Designing a minibinder against the transcriptional repressor NrdR

A methionine near the end of the target chain stands out at this site, with three phenylalanines and a valine of the starting binder gathered around it. The target is NrdR from Actinomycetes, possibly just one domain, and the binder has 69 residues.

Target sequence: MHCPFCRHPDSRVVDSRETDEGQAIRRRRSCPECGRRFTTVETAVLAVVKRSGVTEPFSREKVIRGVRRSCQGRQVDDDALNVLAQKVEDAVRGLGTPEIPSHEVGLAILGRCANWMRSPT

Starting binder: NLIYKLLKKNFKEGKKAFIKLVEKIKDPEKLFDIFEDFGKAVIKIDSDDEAFELIGDLFKVVNDKLRSQ

In silico complex, binder last:
């Protein structure tokens, strides 16, 4: 991990703890060159594979954008969008594969929009 | 099917065909099914921002139709 202050290519972990209900590890690091301390957050990367074969990390922001665009006929607050994005992420993780086809993410978004369309409110 | 072939050609032509089809259908369950079928076809072709914008347009068409009945 490059030091964000002096670009030294290494740092020492001086403290670690789990955050976000075990979904992330927060680490305090010390640079051996400049002596400054900084914090890093480590999360598992969920990979999405496009039809082209290109891989990219799963993005909650991209899912939120997709849901908002797909459900234009309804007003949806940011809290509801975050809940729906979490439900999409959970459905995708539940597939249990190391790389998720991008159309599976799209199908999960479509399913949530269809549920909203059927909802009375 | 014809609408899938139009969607593969470009999304504007597929959208026009969808709108015409929806105008002929009054049954809400058929409207839901058609929305899901078209949405799946769109995602099979493309799963990026343009696809989700089209799905949103289709959603609005069906939602407006249901509310007008």
């Amino acid at each position: 991990m490059h030091c964000p202050f002096c670009r030294h290519p290494d740092s020492r972990v001086v403290d670690s703890r789990e955050t976000d209900e075990g979904q992330a590890i927060r680490r305090r690091r010390s640079c051996p060159e400049c002596g400054r301390r900084f914090t890093t957050v480590e999360t598992a990367v969920l990979a999405v594979v496009k039809r082209s074969g290109v891989t990219e990390p799963f993005s909650r922001e991209k899912v939120i954008r997709g849901v908002r665009r797909s459900c234009q006929g309804r007003q949806v607050d940011d809290d509801a969008l975050n809940v729906l994005a979490q439900k999409v992420e959970d459905a995708v993780r539940g597939l249990g594969t190391p790389e998720i086809p991008s159309h599976e993410v799209g199908l999960a978004i479509l399913g949530r929009c269809a549920n909203w369309m059927r909802s009375p409110t | 099917n014809l609408i899938y072939k139009l969607l593969k050609k470009n999304f504007k032509e597929g959208k026009k065909a969808f709108i015409k089809l929806v105008e002929k259908i009054k049954d809400p369950e058929k409207l839901f099914d058609i929305f899901e079928d078209f949405g799946k076809a769109v995602i099979k072709i493309d799963s990026d921002d343009e696809a989700f914008e089209l799905i949103g347009d289709l959603f609005k068409v069906v939602n407006d139709k249901l509310r007008s009945q």

The structures are computed, as is every verdict on whether a change helps, hurts or preserves binding; nothing is measured. Each variant is built on and compared with the parent, the best design so far. Changed residues are always the binder's, and the residues they touch are the target's.

The first variant changes phenylalanine 52 to leucine, aspartate 57 to leucine and phenylalanine 59 to tryptophan, all in helix 4. Phe52 lies against Gly66, Gly106 and Ile109, Asp57 has no steady partner, and Phe59 sits between the Ser70 to Arg74 stretch and Cys113 and Met117. Predicted binding weakens sharply, and no reliable complex emerges. Leucine may cover the glycines poorly, or tryptophan may be too bulky.

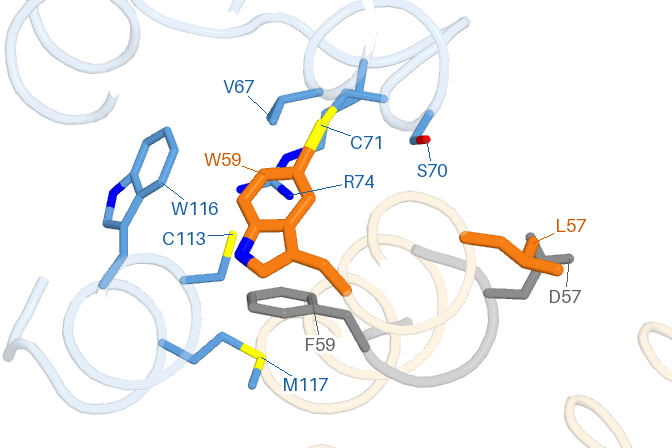
Phenylalanine 59 to tryptophan and aspartate 57 to leucine near target Ser70, Arg74 and Met117, with old side chains gray, new ones orange and target residues blue. In every panel, a dashed line is a polar contact in that particular model; a bond that most other predictions lack is treated as absent in the text.

Next come phenylalanine 32 to aspartate and glycine 39 to proline in helix 3, with phenylalanine 59 to tyrosine. Phe32 rests on Met117 and Arg118, Gly39 grazes Leu110, and Phe59 also touches Met117. This is a poorer predicted binder. It docks differently, with Asp32 hydrogen bonding to Ser102 and His103, Pro39 at Ser70, and Tyr59 on Leu107, Leu110 and Gly111. A distorted helix and the lost ring at 32 could both contribute.

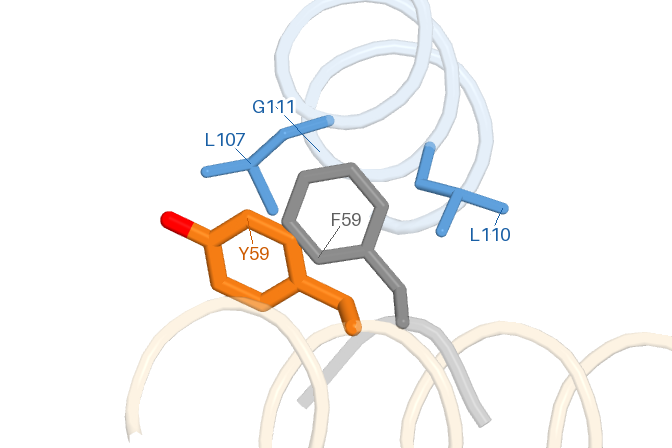
Phenylalanine 59 to tyrosine by target Leu107, Leu110 and Gly111, with the old binder overlaid on the new pose.

Another variant combines lysine 8 to arginine, lysine 44 to glutamate, aspartate 49 to methionine and arginine 67 to glutamate. Lys8 has no steady contact, Lys44 bonds to Arg51 through backbone, Asp49 forms salt bridges with Arg65 and Arg69, and Arg67 brushes Arg74. The set is predicted to strengthen binding and becomes the parent. Glu44 keeps the backbone bond, while Met49, at the start of helix 4, lies along Lys62, Arg65, Gly66 and Arg69. Covering their nonpolar parts may outweigh the salt bridges, and the new glutamates may suit this basic surface.

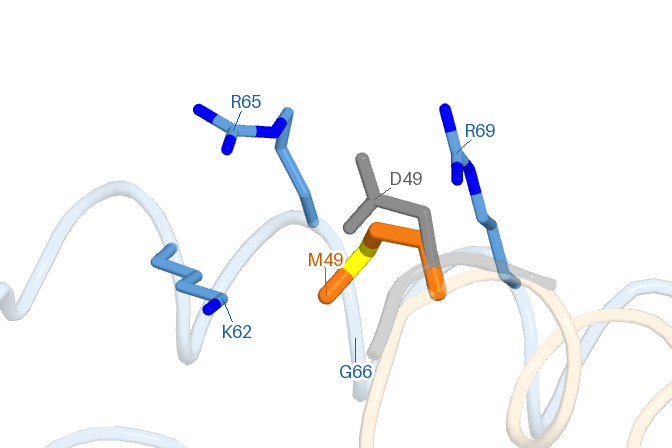
Aspartate 49 to methionine beside target Lys62, Arg65, Gly66 and Arg69.

In helix 4, isoleucine 55 to methionine joins aspartate 57 to asparagine and lysine 60 to leucine. Ile55 touches Ser70 and Leu110, Asp57 now hydrogen bonds to Gln72, and Lys60 skims Gly73. The result is a much poorer predicted binder with no dependable placement. Perhaps flexible methionine fits less snugly than branched isoleucine.

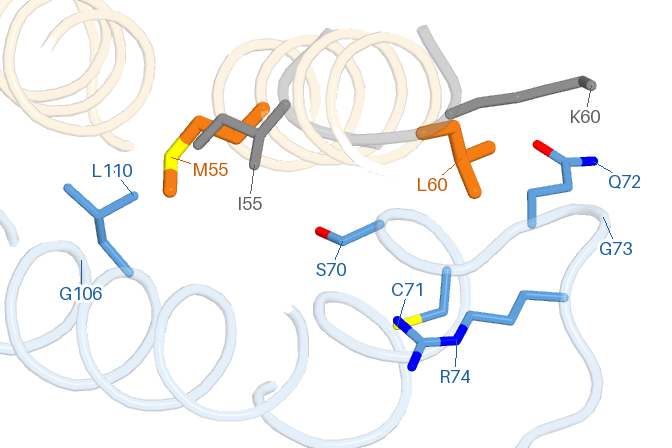
Isoleucine 55 to methionine and lysine 60 to leucine near target Ser70, Gly73 and Leu110.

The next changes are phenylalanine 32 to tyrosine, phenylalanine 59 to glutamine and asparagine 63 to methionine. Both rings touch Met117, Phe59 also meets the loop around Gly73, and Asn63 only just reaches that loop. Predicted binding strengthens, and all three are carried forward. Tyr32 keeps the old contacts, Gln59 hydrogen bonds to the backbone of Gln72, Gly73, Arg74 and Cys113, and Met63 covers Gly73 and Met117. An amide plausibly satisfies backbone groups that a phenyl ring can only bury.

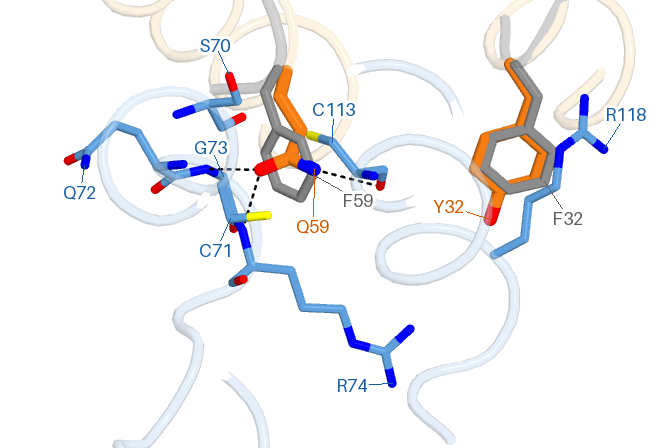
Phenylalanine 59 to glutamine and phenylalanine 32 to tyrosine with target Gln72, Gly73, Arg74, Cys113 and Arg118.

Then come aspartate 33 to valine, lysine 40 to valine and phenylalanine 52 to asparagine. Asp33 pairs with Arg118, Lys40 leans on Leu110, and Phe52 covers Gly66 and Gly106. Together they are predicted to weaken binding greatly, leaving the docking uncertain. Giving up both a salt bridge and a ring probably costs too much.

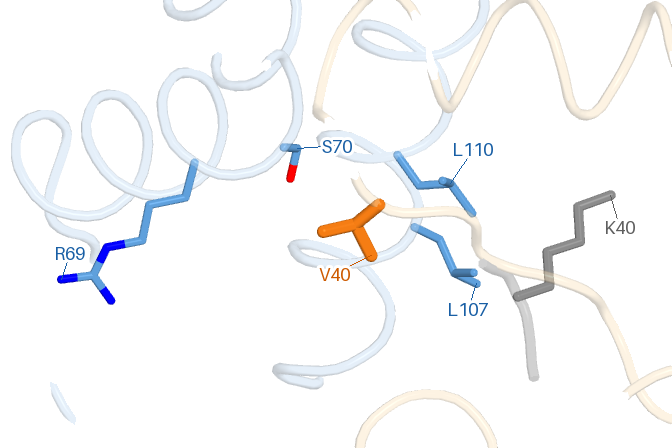
Lysine 40 to valine near target Leu107 and Leu110, overlaid on the parent's pose.

Phenylalanine 52 to tyrosine is paired with glutamate 53 to arginine and glutamine 59 to asparagine. Phe52 covers the two glycines and Ile109, Glu53 grazes Arg69, and Gln59 bonds to the loop backbone. This is a better predicted binder and the new parent. Tyr52 keeps the same partners, and Asn59 bonds to the backbone of Ser70 and Gly73. Arg53 lies against Arg69 despite their like charges. The shorter amide may fit more closely, but the contacts do not clearly explain the gain.

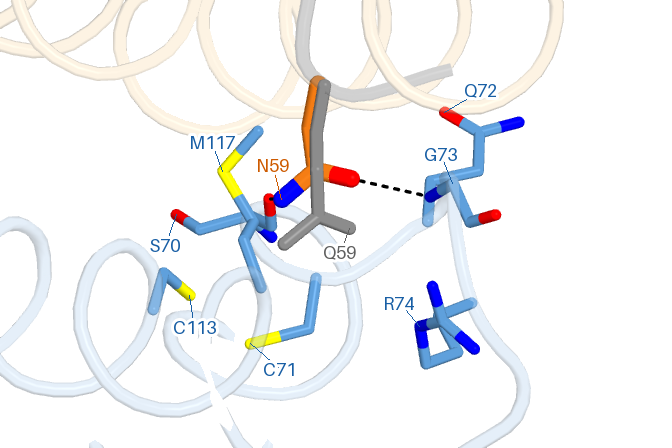
Glutamine 59 to asparagine among target Ser70, Cys71, Gly73 and Met117.

Now take phenylalanine 35 to lysine, isoleucine 45 to glutamate and valine 62 to alanine. Phe35, in helix 3, covers Leu110, Ala114 and Met117, Ile45 brushes Arg51, and Val62, in helix 4, touches Met117. Predicted binding falls steeply, and the model cannot settle on a complex. The hydrophobic patch likely suffers from gaining a charge and losing cover.

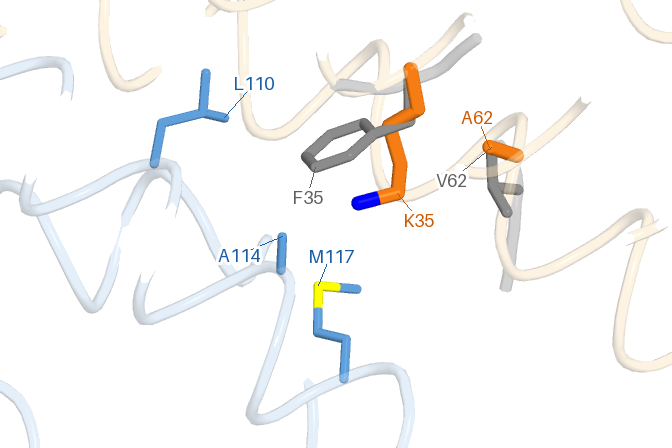
Phenylalanine 35 to lysine and valine 62 to alanine by target Leu110, Ala114 and Met117.

The following variant has tyrosine 32 to arginine, methionine 49 to phenylalanine and methionine 63 to asparagine. Tyr32 rests on Met117 and Arg118, Met49 on Arg65, Gly66 and Arg69, and Met63 on Gly73 and Met117. It is a far poorer predicted binder. Arg32 adds a bond to the Met117 backbone, but Phe49 reaches only Lys62 and Arg65, Asn63 leaves Met117, and binder Asn59 loses its Gly73 bond. Thinner packing at both ends of helix 4 may be responsible.

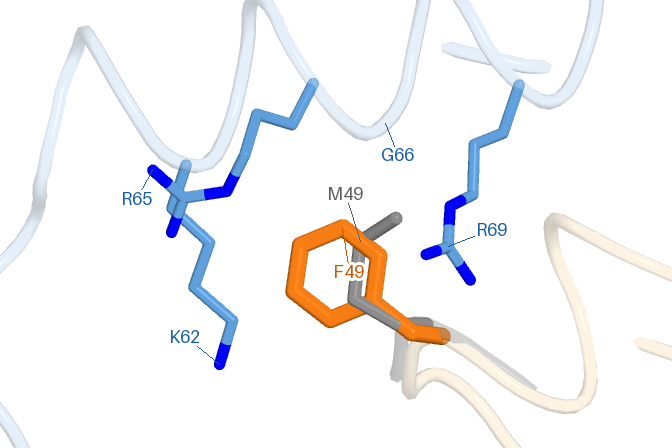
Methionine 49 to phenylalanine beside target Lys62, Arg65, Gly66 and Arg69.

Glutamate 44 to arginine and isoleucine 45 to valine accompany arginine 53 to glutamate and asparagine 59 to histidine. The first two sit by Arg51, Arg53 meets Arg69, and Asn59 bonds to Ser70 and Gly73. These are predicted to weaken binding, although Glu53 removes a like-charge pairing. His59 bonds to Ser70 and the Cys113 backbone but leaves Gly73, and binder Asp33 loses its bridge to Arg118. The ring may shift the binder off its better contacts.

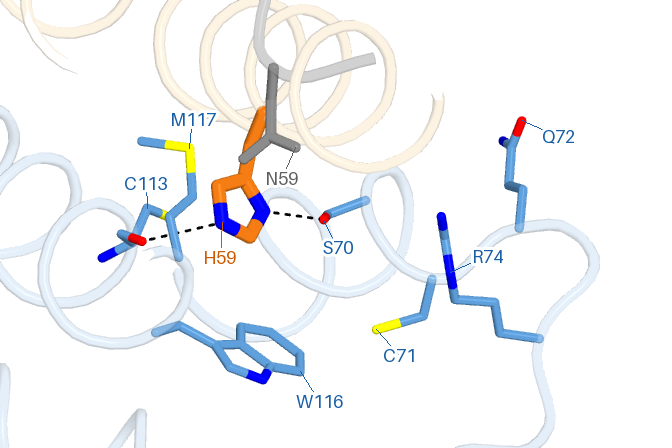
Asparagine 59 to histidine among target Ser70, Cys113, Trp116 and Met117.

Next are lysine 40 to methionine, isoleucine 43 to valine and asparagine 59 to serine. Lys40 touches Leu110, Ile43 in helix 3 meets His103, Gly106 and Leu107, and Asn59 holds the loop. Binding is predicted to be much weaker. Met40 gains Leu107, but Val43 loses His103, Ser59 makes no backbone bonds, and binder Asp33 and Ser47 lose their partners. Valine and serine are probably too short here.

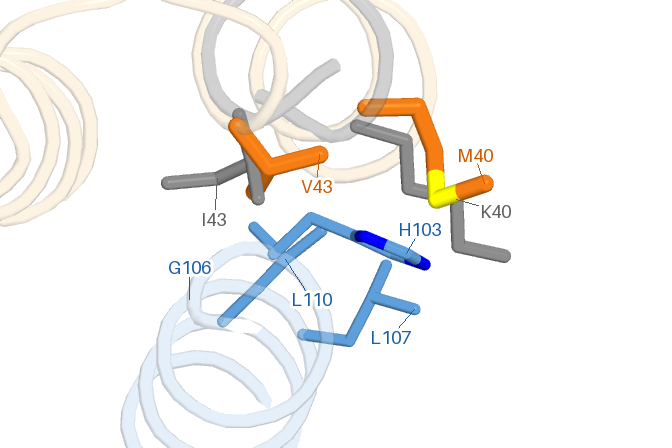
Isoleucine 43 to valine and lysine 40 to methionine by target His103, Gly106, Leu107 and Leu110.

Another set is isoleucine 43 to arginine, glutamate 44 to methionine and lysine 60 to leucine. Ile43 sits against His103, Gly106 and Leu107, Glu44 bonds to Arg51, and Lys60 touches Gly73. Predicted binding weakens severely, with no trustworthy arrangement. Arginine may be too long and charged for isoleucine's niche.

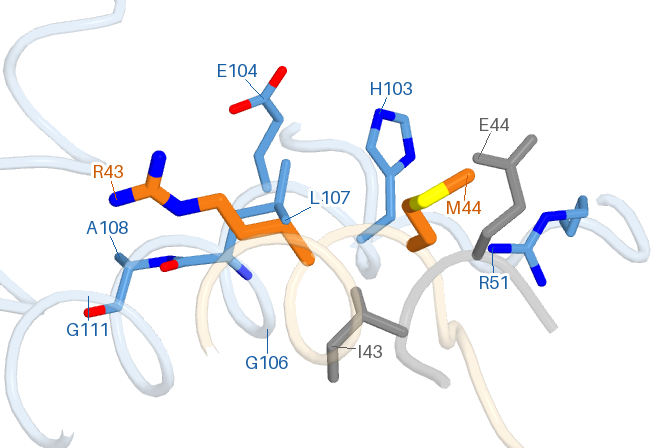
Isoleucine 43 to arginine and glutamate 44 to methionine near target Arg51, His103 and Leu107, overlaid on the parent's pose.

In the loop between helices 3 and 4, serine 47 to isoleucine and aspartate 48 to tryptophan come with methionine 63 to glutamate further along. Ser47 hydrogen bonds to Ser102, Asp48 bridges Lys50 and Lys62, and Met63 covers Gly73 and Met117. A much poorer predicted binder results, and its position is unresolved. Bulky nonpolar groups presumably cannot replace the loop's polar links.

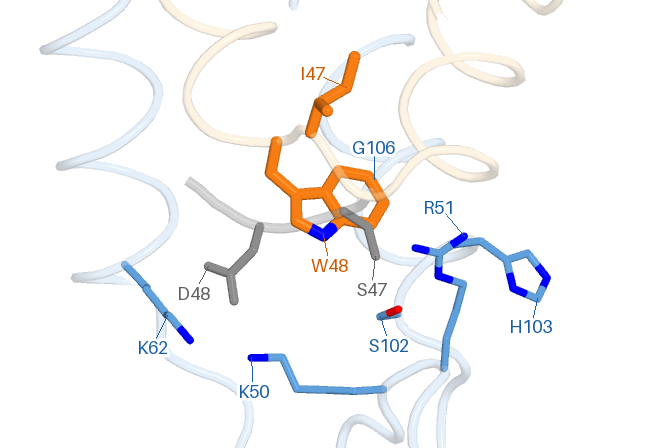
Aspartate 48 to tryptophan and serine 47 to isoleucine near target Lys50, Lys62 and Ser102.

Glutamate 44 to lysine, asparagine 59 to phenylalanine and methionine 63 to asparagine restore three starting residues. Glu44 touches Arg51, while Asn59 and Met63 both meet Gly73 and Met117. Predicted binding drops heavily. Phe59 rests on Cys71, Cys113, Trp116 and Met117 without hydrogen bonds, and neither it nor Asn63 reaches Gly73. This suggests that holding the target's loop matters.

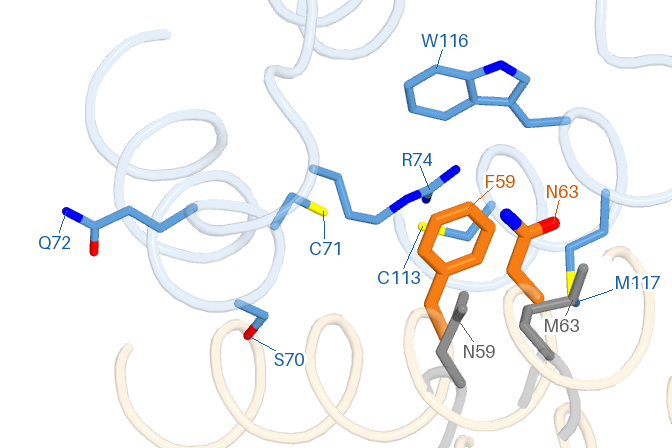
Asparagine 59 to phenylalanine and methionine 63 to asparagine by target Cys71, Cys113, Trp116 and Met117.

Then there are aspartate 33 to tyrosine, glutamate 44 to aspartate and methionine 63 to tyrosine. The old residues touch Arg118, Arg51, and Gly73 with Met117, respectively. The combination is predicted to weaken binding markedly and yields no convincing complex. The lost salt bridge or a stiff ring at 63 could be the cause.

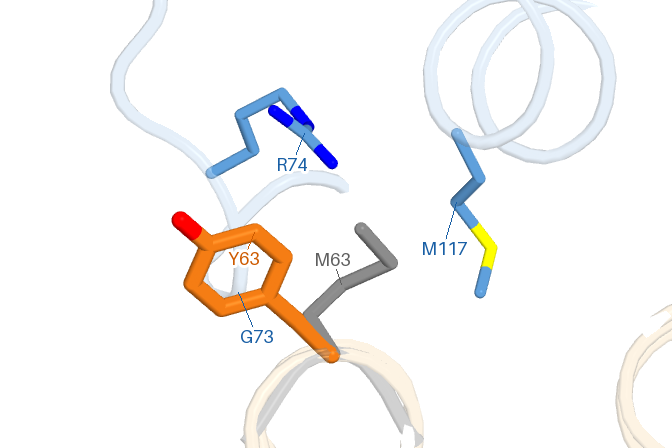
Methionine 63 to tyrosine near target Gly73, Arg74 and Met117, overlaid on the parent's pose.

Glutamate 36 to aspartate goes with glutamate 44 to proline and serine 47 to threonine. Glu36 touches Ala114 and pairs with Arg118, Glu44 bonds to Arg51, and Ser47 meets Ser102 and His103. This is a far poorer predicted binder, with no clear binding mode. Proline may distort the end of helix 3, and aspartate may fall short of Arg118.

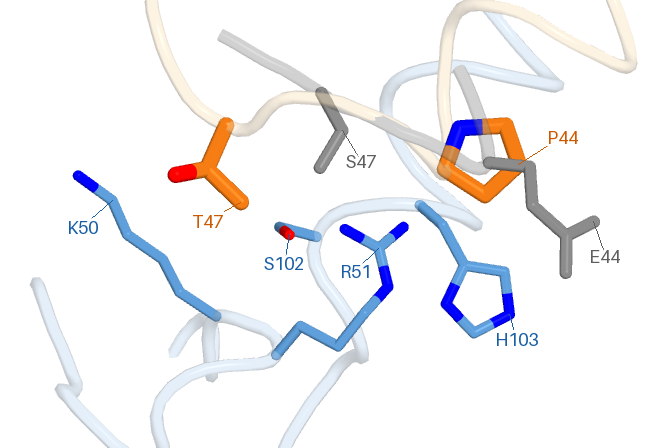
Serine 47 to threonine and glutamate 44 to proline near target Arg51, Ser102 and His103, overlaid on the parent's pose.

The best design overall is the parent that introduced Tyr52, Arg53 and Asn59. It retains Arg8, Tyr32, Glu44, Met49, Met63 and Glu67 from earlier parents, and is a far better predicted binder than the start, with a confidently modelled interface.

Final binder: NLIYKLLRKNFKEGKKAFIKLVEKIKDPEKLYDIFEDFGKAVIEIDSDMEAYRLIGDLNKVVMDKLESQ

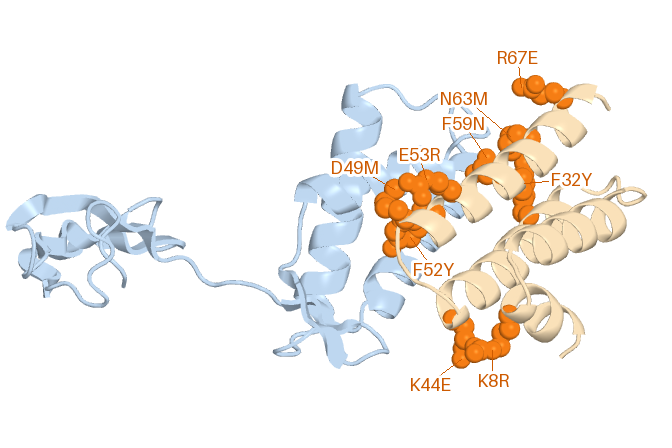
The whole final complex, with the target pale blue, the binder pale orange and side chains that differ from the start as orange spheres.

Since changes always come in groups, no single one has a proven effect. Still, the predictions favor nonpolar cover for target Leu110, Ala114 and Met117, shared among binder Tyr32, Phe35, Ile55, Val62 and Met63. They favor an aromatic ring at binder position 52 over target Gly66 and Gly106, isoleucine at 43, and methionine at 49 along the target's arginines. At 59 they favor an amide that bonds to the backbone around target Gly73. Around the edge, they favor binder Asp33 and Glu36 facing Arg118, Asp48 facing Lys50 and Lys62, and a small Ser47 by Ser102. They argue against rings or serine at 59, positive charge at 35 or 43, proline in helix 3, and bulky residues in the binder's connecting loop.